The target is an SMI1/KNR4 family protein from Komagataeibacter sucrofermentans.

Target sequence: MSGTGSVIELKKFLVENGALFTPASEDDILALERDVNFPVSEDYKFYLKEFGTILFKDRETYGLGVPETYYLNVLHAYQALQRVPEFPGTMLPLAGSGDGAWYLYDNEERKVFSWQIAGIAENIEKSMLDFLQFFLGLA

Starting nanobody sequence, numbered sequentially along the chain: QVQLQESGGGLVQAGGSLRLSCAASGSTSGIYGMGWYRQAPGKQREFVAISVEDLRNYAGSVKGRFTISRDNAKNTVYLQMNSLEPEDTAVYYCNVIVQLVSYWGQGTQVTVSA

All structures and mutation effects described here are computed, not measured.

The first design is G33->A + Q99->G, which is predicted to help binding to the target. Neither G33 in the binder's CDR1 nor Q99 in its CDR3 has a steady contact beforehand. Afterwards, A33 grazes target I117, and G99 lies just within reach of target P85 and A118. The added methyl group may fill a small gap, or the glycine may let CDR3 settle closer, but the two effects cannot be separated. Both mutations are carried forward, and this design becomes the incumbent, the best so far.

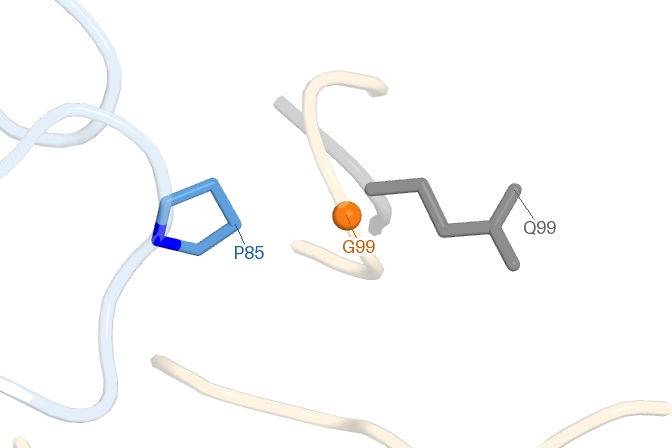
Q99->G near target P85, with the old side chain in gray, the new one in orange and the target in blue. Each close-up shows one of several predicted models, with close polar atoms joined by dashes; the text counts only contacts that most of the models share.

R56->K yields a binder that is predicted to grip the target about as firmly as the incumbent does. Both arginine and lysine at this CDR2 position only brush target Y62. The exchange keeps the positive charge at a marginal contact, which probably explains its lack of effect. It is not retained.

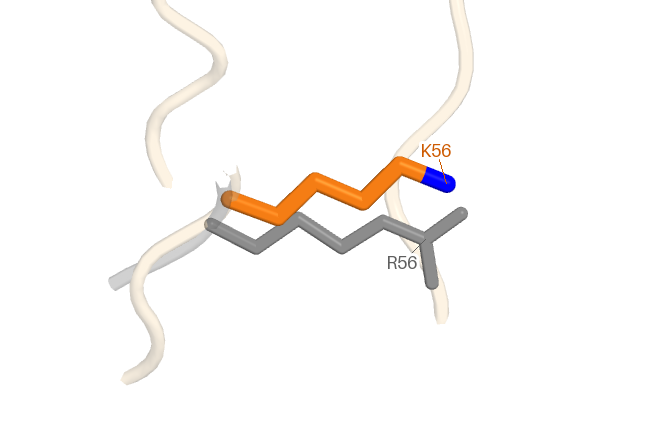
R56->K, with no target residue close enough to be drawn.

As a result of I50->M + L55->F, predicted affinity falls sharply. In the incumbent's CDR2, I50 rests on target W102, while L55 nestles among target Y62, A77, A80, L81 and W102. The mutant cannot be placed on the target with confidence, so its contacts are unknown. A longer methionine or a bulkier phenylalanine could crowd this hydrophobic patch, although this design alone does not show which matters. Both are discarded.

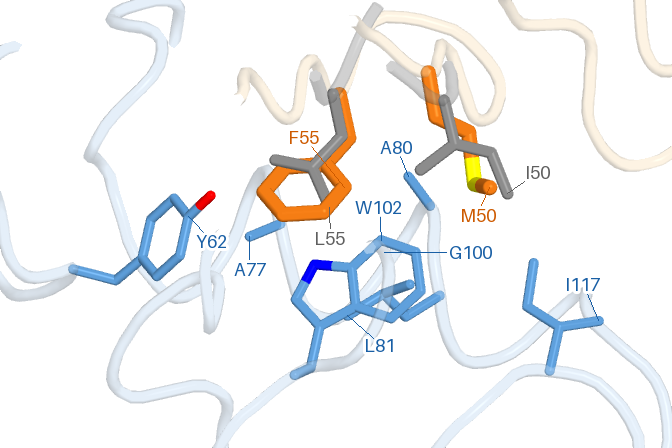
I50->M + L55->F, with target Y62, A77, A80, L81, G100, W102 and I117.

Engineered into the incumbent, the N57->D mutation tightens modelled binding. N57, in CDR2, lies against target G96 and W102 and hydrogen-bonds to the backbone of target A101. D57 keeps that packing, extends it to target G98, and trades the A101 bond for hydrogen bonds to the backbone of target G98 and G100. A carboxylate is a good acceptor for backbone NH groups, which this glycine-rich loop plausibly leaves accessible. The design becomes the incumbent.

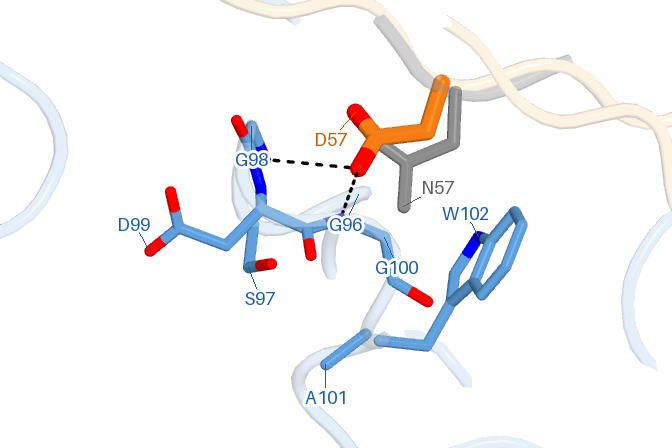
N57->D, with target residues G96 through W102.

Next is R56->P + L100->V, which leaves predicted binding essentially unchanged. Proline at binder position 56 skims target Y62 and W102 just as arginine does, and the shorter valine in CDR3 keeps the leucine's contact with target A118. The pair seems to preserve what these positions contribute without adding to it, and the incumbent stands.

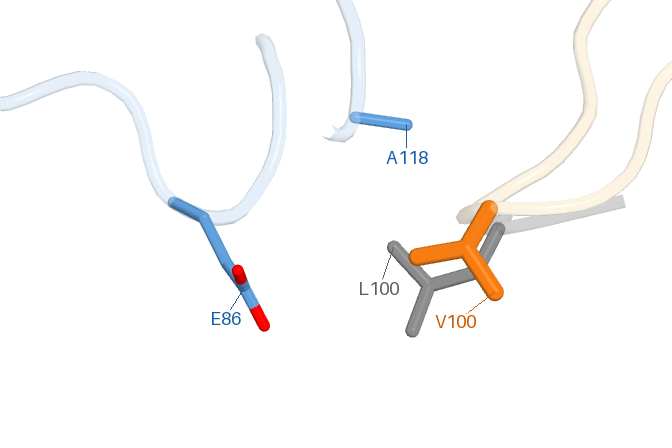
L100->V, with target E86 and A118.

T28->I gives a binder whose expected grip matches the incumbent's. Neither threonine nor isoleucine at this CDR1 position makes steady contact with the target, so the added hydrophobic surface apparently has nothing to cover. The mutation is dropped.

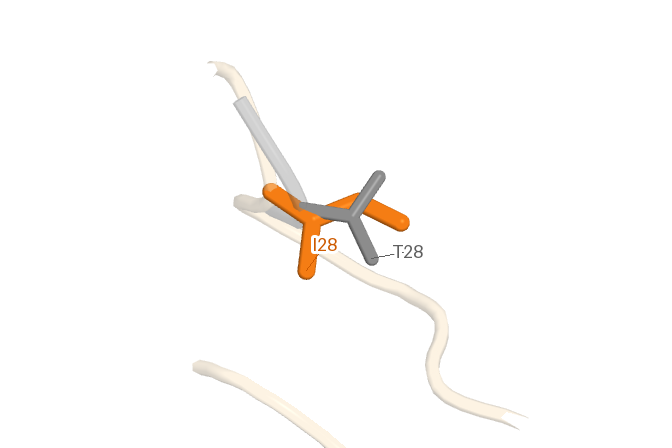
T28->I, with no target residue near enough to be shown.

With I50->V + D57->R, computed affinity decreases greatly. No reliable binding arrangement emerges for the mutant. Valine shortens the side chain that meets target W102, and arginine puts a long, positively charged hydrogen-bond donor where D57 bonds to the backbone of target G98 and G100. Loss of those bonds is a plausible cause, but neither mutation is tested alone. The incumbent keeps I50 and D57.

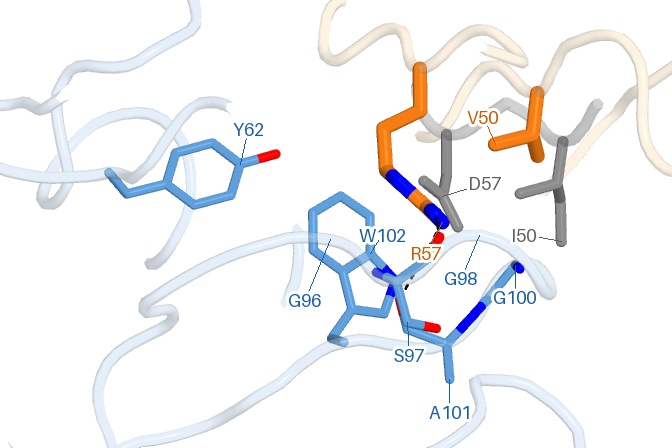
I50->V + D57->R, with target Y62, G96, S97, G98, G100, A101 and W102.

Introduced by itself, the L55->F mutation severely loosens predicted binding. The leucine fits between target Y62, W102 and the helix bearing A77, A80 and L81, whereas the phenylalanine variant has no dependable modelled position on the target. Both side chains are hydrophobic, so the likely problem is the size and flat shape of the ring. This mutation could account for the earlier loss with I50->M + L55->F, leaving the effect of methionine unresolved. L55 stays.

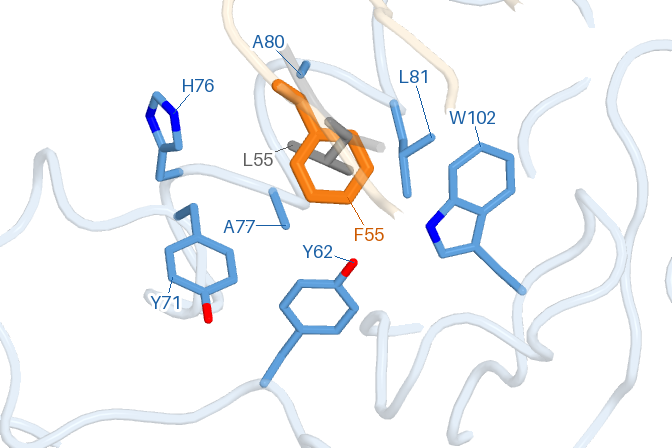
L55->F, with target Y62, Y71, H76, A77, A80, L81 and W102.

The next design, R56->S, makes no appreciable difference to predicted binding. Serine gives up the arginine's faint contact with target Y62 and keeps an equally faint one with target W102. Since a small, neutral residue does about as well as a long, charged one, this side chain appears to contribute little. The incumbent is unchanged.

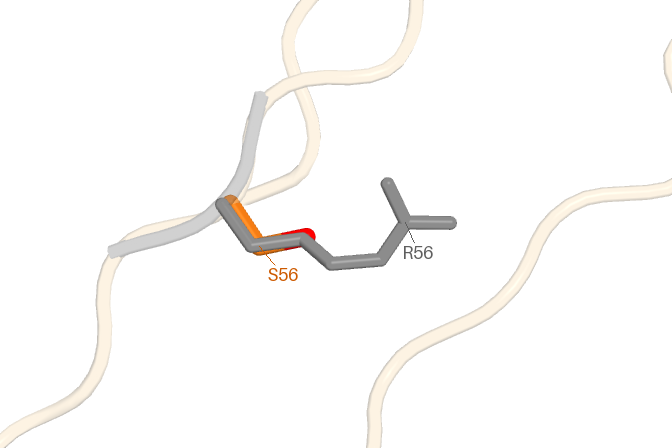
R56->S, with no target residue within drawing range.

A33->L produces a binder that is predicted to hold the target far less firmly. Leucine packs against target I117, which alanine only grazes, but other contacts disappear. Binder V52 loses its contact with I117, and binder D57 loses both its packing on target W102 and its hydrogen bond to the backbone of target G100. The larger side chain seems to push CDR2 out of place, gaining a local contact at the expense of more valuable ones. A33 is kept.

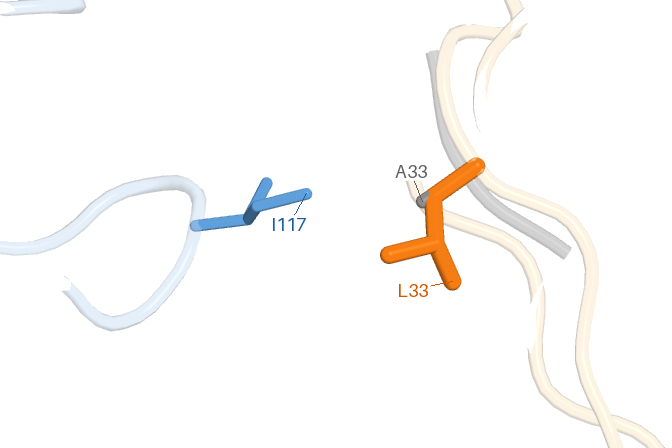
A33->L, with target I117.

After A59->N, modelled affinity holds roughly steady. Alanine and asparagine at this CDR2 position both make only glancing contact with target G98. The amide could form hydrogen bonds but evidently finds no steady partner on the target, and the mutation is not adopted.

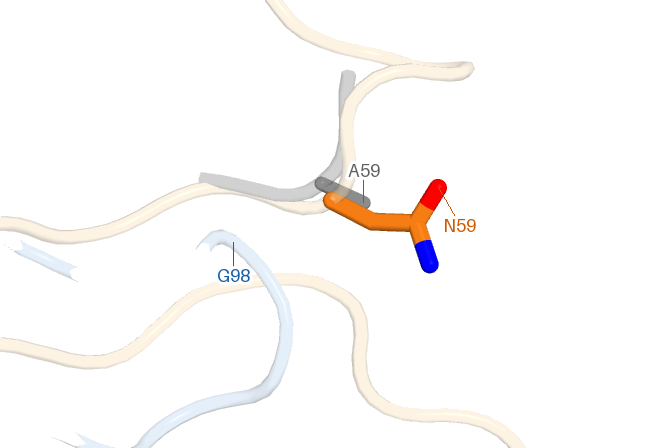
A59->N, with target G98.

Built into the incumbent, I50->Y + L55->I weakens predicted binding. Binder Y50 keeps the contact with target W102 and also reaches target I117. Binder I55 still meets target A77, A80, L81 and W102 but loses Y62. Isoleucine branches closer to the backbone than leucine and may fill the site less well, or the tyrosine may crowd its neighbors. The loss cannot be assigned to either alone, and both are rejected.

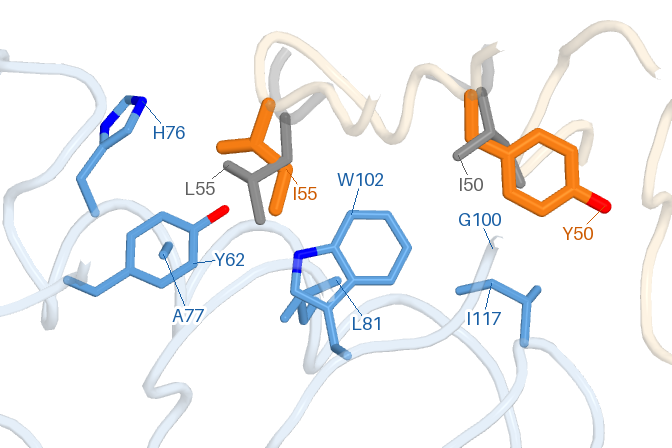
I50->Y + L55->I, with target Y62, H76, A77, L81, G100, W102 and I117.

R56->K is then tested again, now with D57 in place, and it has no clear effect on predicted binding. Lysine reproduces the arginine's light contacts with target Y62 and W102. This agrees with the other substitutions at binder position 56, and the incumbent remains.

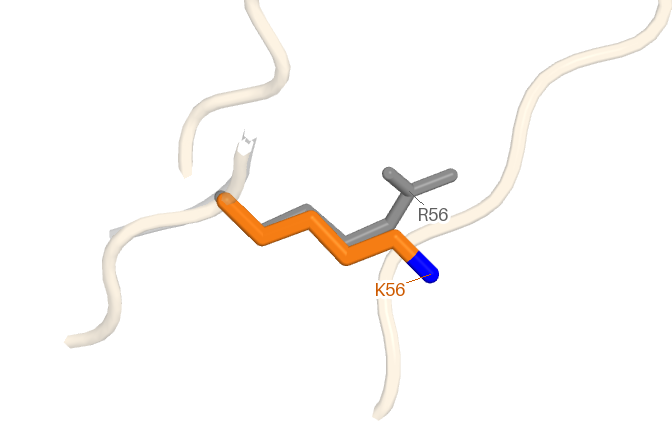
R56->K in the D57 background, with no target residue close enough to be drawn.

Y32->S yields a binder that is expected to grip the target more firmly than the incumbent does. The CDR1 tyrosine lies across target R83, V84 and P85, while serine contacts only V84. At the same time, binder A33 goes from grazing target I117 to packing against it. Removing the ring may let CDR1 sit closer to the target, which would explain how a smaller side chain with fewer contacts comes out ahead. This design becomes the incumbent.

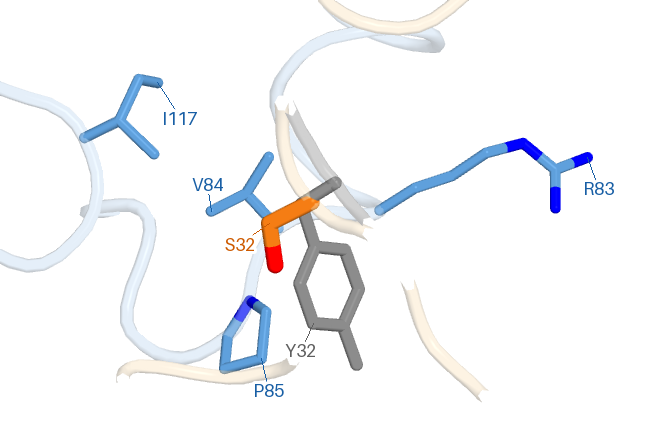
Y32->S, with target R83, V84, P85 and I117.

As a result of I97->S, predicted affinity decreases. Binder I97, in CDR3, packs against target I117, which serine scarcely reaches. A small polar residue probably leaves part of that hydrophobic side chain uncovered, so I97 is retained.

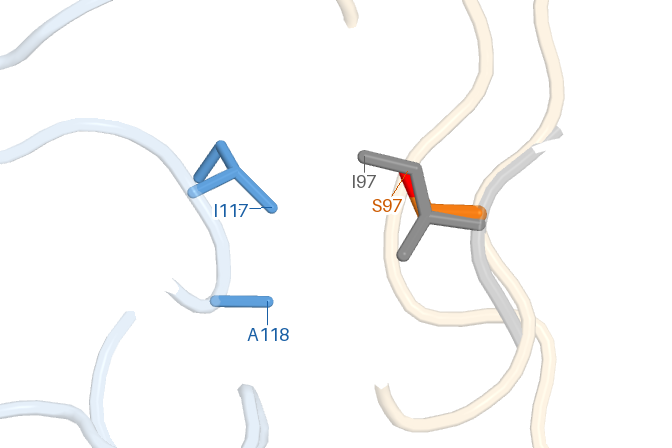
I97->S, with target I117 and A118.

The best design overall carries Y32->S + G33->A + N57->D + Q99->G. It is predicted to bind far better than the starting nanobody, and its interface is modelled with confidence.

Final sequence: QVQLQESGGGLVQAGGSLRLSCAASGSTSGISAMGWYRQAPGKQREFVAISVEDLRDYAGSVKGRFTISRDNAKNTVYLQMNSLEPEDTAVYYCNVIVGLVSYWGQGTQVTVSA

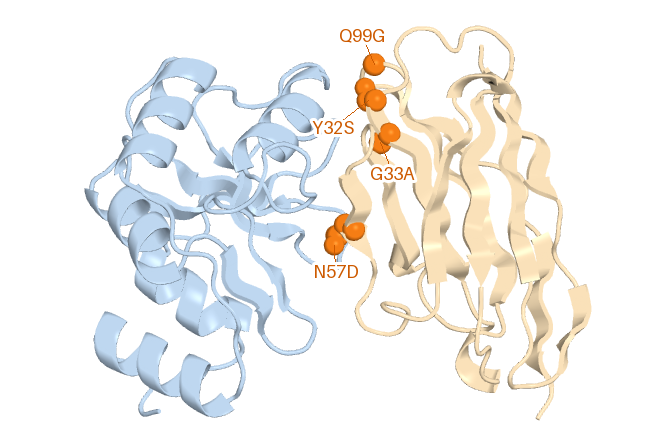
The final complex, with the target in pale blue, the binder in pale orange and the side chains that differ from the start as orange spheres.

The predictions favor a binder that covers the target's hydrophobic surface around L81, W102 and I117 with closely fitting aliphatic side chains. Leucine is preferred at binder position 55, between the target's helix and W102, supported by I50 on W102 and V52 on L81, W102 and I117. Position 97 favors hydrophobic isoleucine over serine against target I117. Position 57 favors aspartate, which hydrogen-bonds to the backbone of the target's glycine-rich loop. In CDR1, small residues suit the site, with S32 against target V84 and A33 against target I117. G99 accompanies A33, although its own contribution is unknown.

Other modelled contacts are never tested by mutation. Binder F47 covers target G98, D99 and G100, binder E53 rests on target A80 and R83, and binder D54 hydrogen-bonds to target H76. Binder K63 bonds to the backbone of target D58 and forms a salt bridge with target E60.

Binder positions 28, 56, 59 and 100 tolerate the substitutions tried, with no predicted gain. The predictions argue most strongly against extra bulk at positions 33 and 55, and against the pairing of V50 with R57. They also disfavor Y50 with I55, and any change that wins a local contact by disturbing CDR2's hold on target W102 and the adjoining loop.